The starting design is a 71-residue minibinder built from strands and helices, and the prediction finds no convincing way to seat it on its target, a DUF1934 domain-containing protein from Legeriomycetaceae.

Target sequence: MENLITVQGMALLEEGESDVVALVFRILGNAKKEYRNGYYVTSESYSVNGKAHVTVQVVRDNQYRMLVIKCIKGVSEIKRGRISLIGYMSEYDYPNGMLICGQYSEFYTLDTKDKNAVPVGGSAFNNSTQISLVVETVARM

Starting design: MEDYPMEVSMRVYPLPNGRYDVIIEVKVAGHNVFQPPLVTKEELNSPETRRELIAEAKEAARSYAEWLERQ

A model of the two together, with the target as the first chain:
Amino acid sequence: MENLITVQGMALLEEGESDVVALVFRILGNAKKEYRNGYYVTSESYSVNGKAHVTVQVVRDNQYRMLVIKCIKGVSEIKRGRISLIGYMSEYDYPNGMLICGQYSEFYTLDTKDKNAVPVGGSAFNNSTQISLVVETVARM
Amino acid sequence: MEDYPMEVSMRVYPLPNGRYDVIIEVKVAGHNVFQPPLVTKEELNSPETRRELIAEAKEAARSYAEWLERQ
Repeated sequence: MENLITVQGMALLEEGESDVVALVFRILGNAKKEYRNGYYVTSESYSVNGKAHVTVQVVRDNQYRMLVIKCIKGVSEIKRGRISLIGYMSEYDYPNGMLICGQYSEFYTLDTKDKNAVPVGGSAFNNSTQISLVVETVARM
Repeated sequence: MEDYPMEVSMRVYPLPNGRYDVIIEVKVAGHNVFQPPLVTKEELNSPETRRELIAEAKEAARSYAEWLERQ
């Protein structure tokens, strides 16, 4: 209960890509995707044209890549973020993908037959009002 | 290798419910590895607890670096 309230509070306050990364780590913690539960959580951060870009990776210890998360600044970056996420999932064989900014998240799955990442139906969420569904979706992966 | 050079940093975010989000980042072998413990004020003020949290974060980073070498 308190952890979910905490994540909702962060979602209401987070706007930049670096703030979104903090939100992501809180979501992962509530979903139990951390080292104590057999997961590695890492990130890549780099600057392109003076803008920070952050990709978070979740890997199950001694197993395959599990989830890749593309953090975007806001909804204006959704189209570019989707392209980046889909490509990353296909290139590195991440079965699950997530695109997120402070107020919005959506989920992708990698089709194992053709290695194409496709949206998960019904899995586009408002982080402020639906954070428990976001956490539950990550937890089930 | 027994030792990996590591840089540890901690970010602390106070929360409305009297708890703290702590994000521990460990930079190792060109990677950033994160642990996001949720702690109370008493836990955060305990030097022993802080050492334990940092030690766990370093162990996670070491384990990740070793996993990468096996890939």

All structures and outcomes here are computed, so each verdict reflects a modelled interface and no laboratory measurement. Edits always refer to the binder. Each design is made from and compared with the incumbent, the best design so far.

Problem: L38E+Y64P puts a charge in a loop and a proline in the second helix. How does this compare with the start?

Solution: It comes out behind in the prediction. Neither design has a reliable placement, so contacts cannot explain the difference. Proline tends to disrupt helices, but the two edits cannot be judged separately.

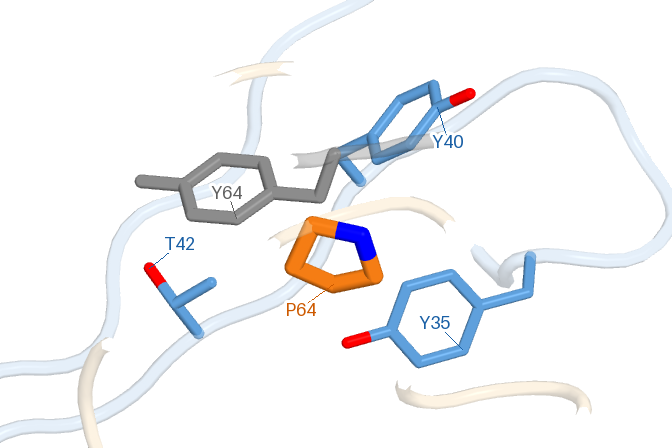
Y64P is shown with the old side chain in gray, the new one in orange, and target Y35, Y40 and T42 in blue. These views use one predicted model apiece and draw its polar contacts as dashes; the text counts only contacts that most of the models share.

Problem: F34Y+W67M adds a hydroxyl in the third strand and swaps a bulky ring for a flexible side chain in the second helix. What follows?

Solution: This design comes out ahead in the prediction and becomes the incumbent. A definite pose now appears. Binder Y34 lies against target F25, V41, T42 and S43, with a backbone-to-backbone hydrogen bond to V41 and another hydrogen bond to S43. Binder M67 rests on target Y40 and Q63. Strand pairing and a neighboring helix contact plausibly settle the binder, though neither edit can take the credit alone.

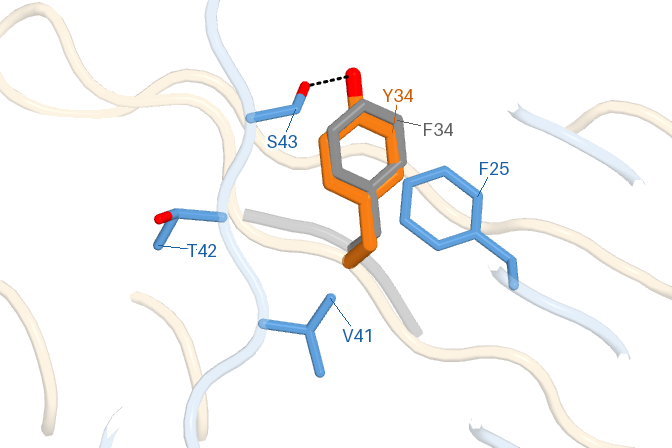
F34Y is shown with target F25, V41, T42 and S43.

Problem: What does N17L do by making a polar loop residue hydrophobic?

Solution: The prediction puts it about level with the incumbent, which stays. Binder N17 only grazes target T6, and leucine finds no lasting partner, so there seems to be little at stake.

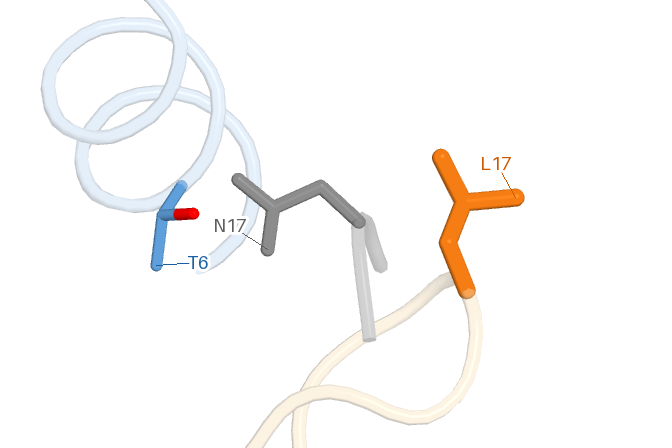
N17L is shown with target T6.

Problem: P36T replaces a proline in the loop after the third strand. How does the design fare?

Solution: It comes out far ahead in the prediction, and T36 is carried forward. Proline already leans on target F25; threonine keeps that contact and adds a hydrogen bond to the F25 backbone. The pose shifts, parting binder L38 from target N3 and breaking the hydrogen bond from binder Q71 to target Q63. Threonine can donate hydrogen bonds where proline cannot, which may explain a gain that outweighs these losses.

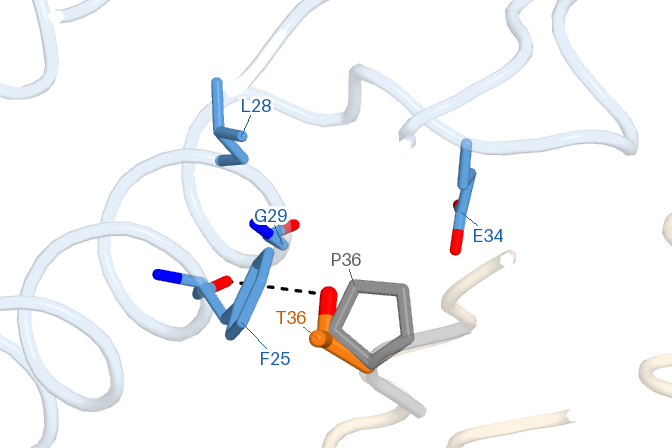
P36T is shown with target F25, L28, G29 and E34.

Problem: Y64S trades an aromatic ring in the second helix for a small polar group. What is the effect?

Solution: The design comes out far behind in the prediction and is dropped. Binder Y64 covers target Y40 and T42, whereas with serine the binder has no dependable pose. This single edit suggests that the ring supports the interface, the binder's fold, or both. Proline, tried here earlier alongside another edit, also lacks that ring.

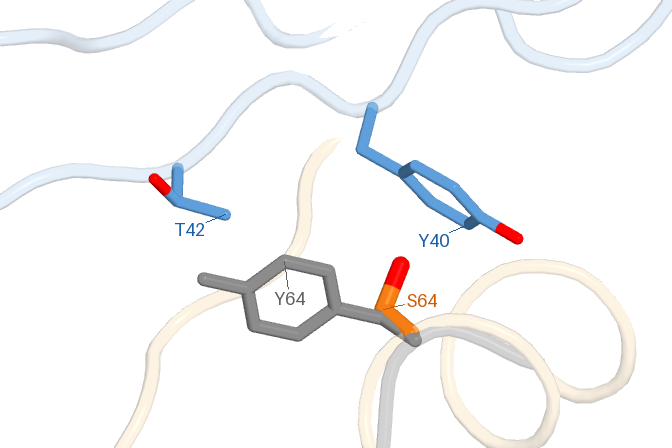
Y64S, overlaid on the earlier design's pose, is shown with target Y40 and T42.

Problem: How does E59S fare, shortening an acidic side chain on the same helix?

Solution: It comes out roughly even in the prediction, so E59 stays. Glutamate rests against target Y35 and hydrogen-bonds to it, while serine hardly reaches it. As the pose moves, binder Q35 loses its hydrogen bond to the target Y35 backbone, and binder Y13 meets target M10. The lost bonds may be dispensable, or the new contact may offset them.

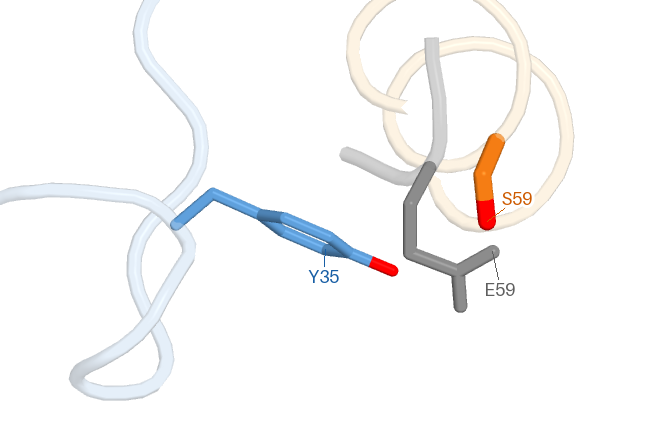
E59S is shown with target Y35.

Problem: P16I exchanges a loop proline for a branched hydrophobic residue. Where does that leave the design?

Solution: The prediction is essentially unchanged, and so is the incumbent. Proline touches target I5, but isoleucine has no persistent contact. Binder Y13 also leaves target R26, and binder Q35 loses its bond to the target Y35 backbone. None of these contacts appears decisive.

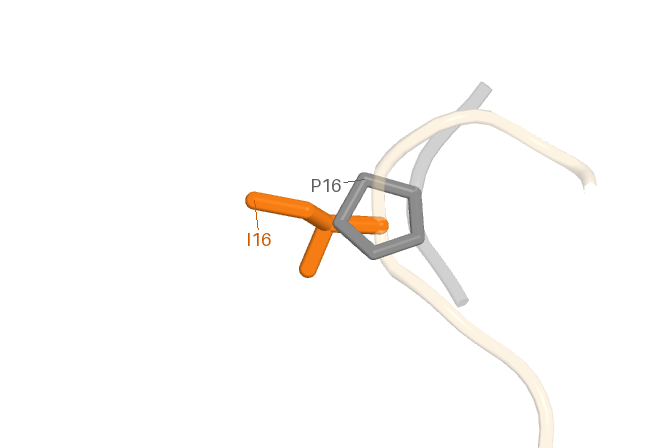
P16I is shown with the old binder overlaid on the new pose and no target residue near enough to draw.

Problem: V33F+E56I enlarges a third-strand residue and removes a charge from the second helix. What happens?

Solution: The pair comes out far behind in the prediction and is discarded. In the incumbent, V33 just brushes target V41 and T42, and E56 forms a salt bridge with target R36. The edited binder cannot be placed with confidence. Phenylalanine may crowd the paired strands, and isoleucine cannot form the salt bridge; either or both could be responsible.

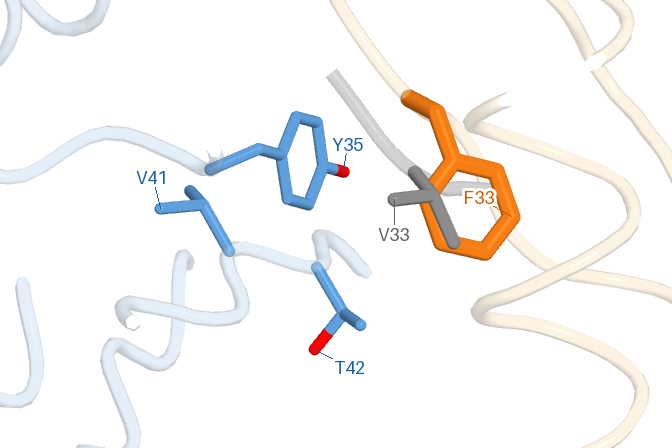
V33F is shown with target Y35, V41 and T42.

Problem: D21L turns an acidic residue in the second strand into a hydrophobic one. How does it compare?

Solution: Leucine comes out ahead in the prediction and joins the incumbent. Aspartate lies against target R26 and forms a salt bridge with it; leucine gives up the bridge but contacts both A22 and R26. In the shifted pose, binder Y13 leaves target R26 and hydrogen-bonds to D19, binder L15 reaches target M10, and binder L38 meets target R26. Binder Q35 loses its bond to the target Y35 backbone. Broader packing along this helical face, including the arginine's hydrocarbon stem, seems worth more than the charge pair.

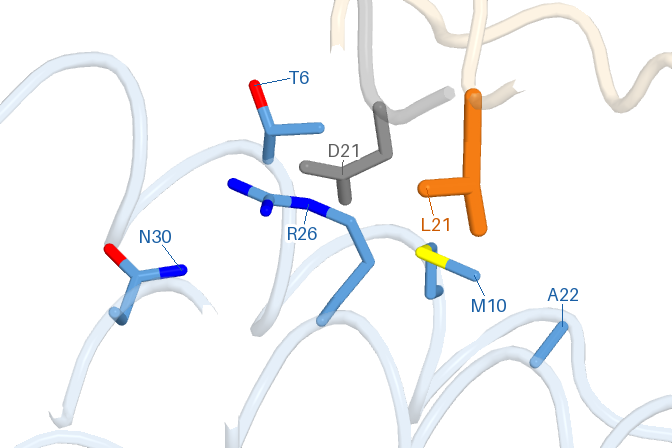
D21L is shown with target T6, M10, A22, R26 and N30.

Problem: What comes of M10A+L68F, which shrinks a first-strand residue and enlarges one in the second helix?

Solution: This design comes out behind in the prediction and is set aside. Binder position 10 has no stable target contact either way, and position 68 only skims target Q63 in both, so direct contacts explain little. The pose does move: binder Y13 loses its bond to target D19, L15 trades target M10 for R26, and L21 trades target A22 for F25, while binder Q35 regains its bond to the target Y35 backbone. Altered packing within the binder could be the cause.

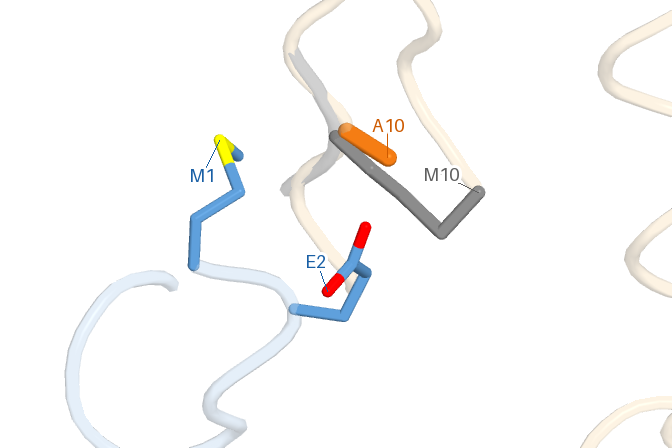
M10A is shown with target M1 and E2, the old binder overlaid on the new pose.

Problem: N32L+A60Q makes a third-strand residue hydrophobic and lengthens a residue in the second helix. What is the result?

Solution: In the prediction it comes out behind, leaving the incumbent in place. Leucine keeps binder N32's backbone pairing with target S43 and leans on that residue, but loses the hydrogen bond to the target Y46 backbone. Binder A60 touches target Y35, and glutamine reaches Y40 too. The missing polar bond or crowding at position 60 may be the cost; this design cannot distinguish them.

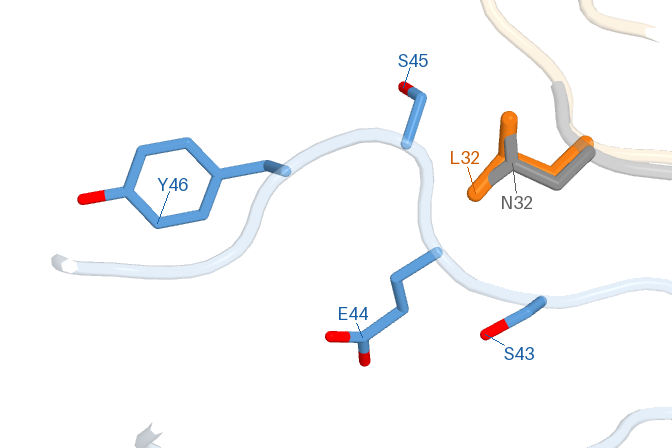
N32L is shown with target S43, E44, S45 and Y46.

Problem: What does R70L do by removing a positive charge near the end of the second helix?

Solution: It comes out level in the prediction and is not kept. Neither side chain consistently touches the target, which fits a position outside the interface.

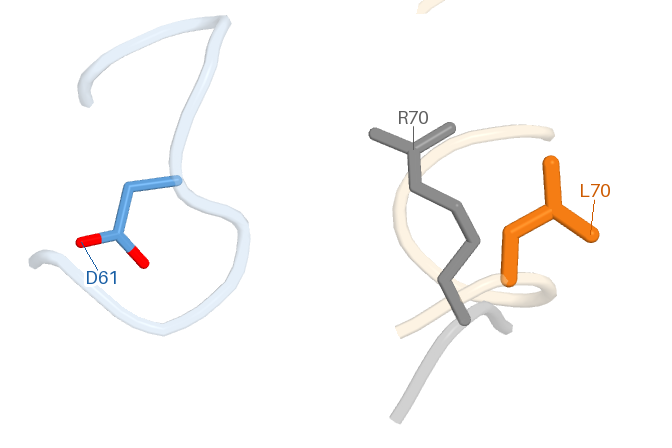
R70L is shown with target D61.

Problem: Y34T puts a small branched residue in place of the third strand's tyrosine. How does this fare?

Solution: The prediction has it about even, and Y34 remains. Threonine loses the ring's packing against target V41, T42, S43 and Y46, yet keeps the F25 contact and the backbone hydrogen bond with V41. At this stage, those retained interactions apparently suffice without a large ring.

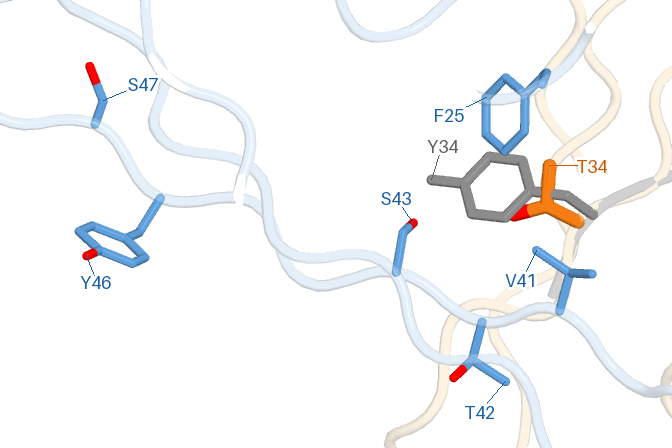
Y34T is shown with target F25, V41, T42, S43, Y46 and S47.

Problem: What follows when Q71S shortens the binder's C-terminal residue?

Solution: Neither design comes out clearly ahead in the prediction, so Q71 stays. Packing against target Q63 gives way to a hydrogen bond with it, seemingly an even exchange.

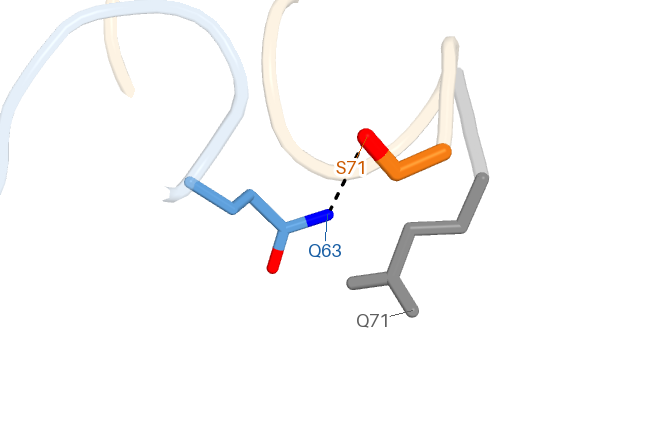
Q71S is shown with target Q63.

Problem: Q35F replaces a polar residue in the third strand with an aromatic one. What is the outcome?

Solution: The design comes out ahead in the prediction and takes over as incumbent. Glutamine scarcely meets target Y35, whereas phenylalanine lies against both Y35 and R36. Binder N17 also settles on target T6, while binder S63 leaves target Y35. A flat ring suits tyrosine and arginine neighbors, which probably accounts for the gain.

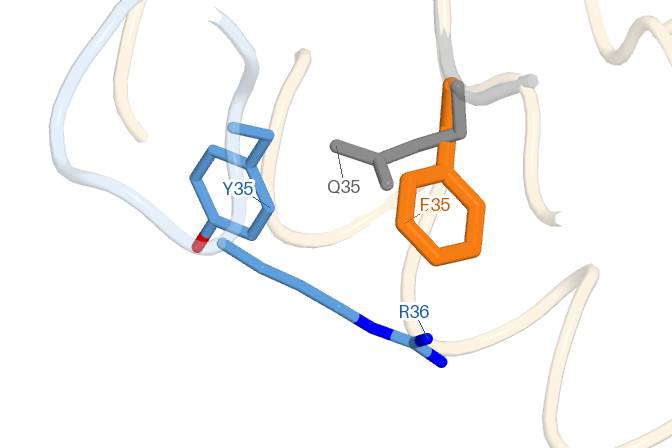
Q35F is shown with target Y35 and R36.

Problem: How does S63T compare, adding a methyl group in the second helix?

Solution: It comes out much the same in the prediction and is not adopted. Both residues touch target Y40 and hydrogen-bond to it, so the hydroxyl appears to do the same job. A new hydrogen bond from binder N32 to target S45 brings no evident benefit.

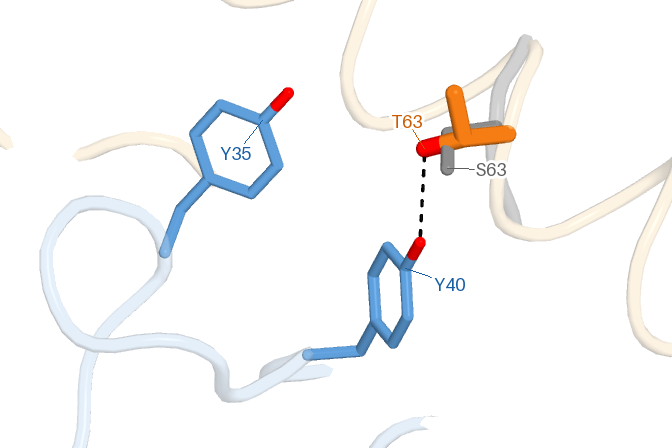
S63T is shown with target Y35 and Y40.

Problem: What does Q71V do by making the C-terminal residue hydrophobic?

Solution: The prediction again shows a near tie, and the incumbent stands. Valine rests on target Q63 as glutamine does. Together with the serine result, this suggests a tolerant position.

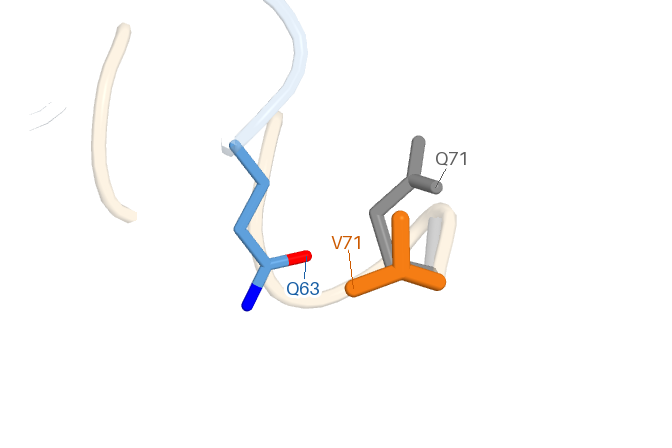
Q71V is shown with target Q63, the old binder overlaid on the new pose.

The best design overall carries D21L+F34Y+Q35F+P36T+W67M. It comes out far ahead of the start in the prediction, with a confidently modelled interface.

Final design: MEDYPMEVSMRVYPLPNGRYLVIIEVKVAGHNVYFTPLVTKEELNSPETRRELIAEAKEAARSYAEMLERQ

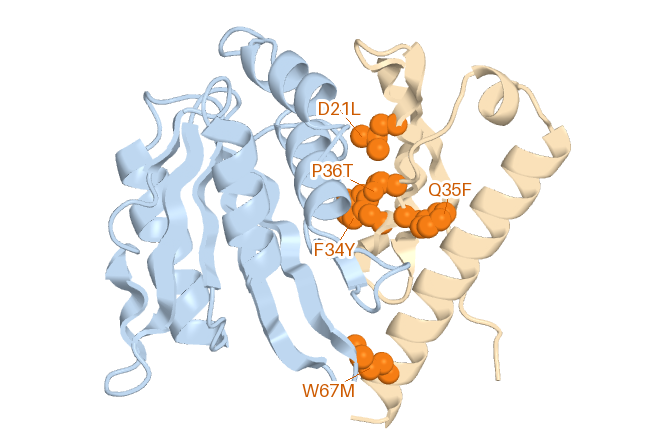
The final complex shows the target in pale blue, the binder in pale orange, and side chains that differ from the start as orange spheres.

The predictions favor a binder that pairs a strand with the target's strand and packs on both sides of it. Binder positions 32 and 34 make the backbone bonds to target S43 and V41. Asparagine is the safer choice at 32, while 34 accepts tyrosine or threonine. On the target's helical face, the predictions favor leucine at binder 21 against A22 and R26, and threonine at 36 to bond with the F25 backbone. Binder Y13 and L15 extend this surface to target M10, and binder R11 pairs with target D19.

On the other side, the predictions favor aromatic rings at binder 35, against target Y35 and R36, and at 64, against target Y40, T42 and V59. Binder 63 offers target Y40 a hydroxyl from serine or threonine, and M67 spans target Y40 and D61 through Q63. The clearest things to avoid are shrinking binder Y64 to serine and returning to proline at 36. Bulk at binder 33 or 60 and loss of the salt bridge from binder E56 to target R36 are also suspect, though each is tested only in combination. The substitutions tried at binder 16, 17, 59, 70 and 71 make little predicted difference.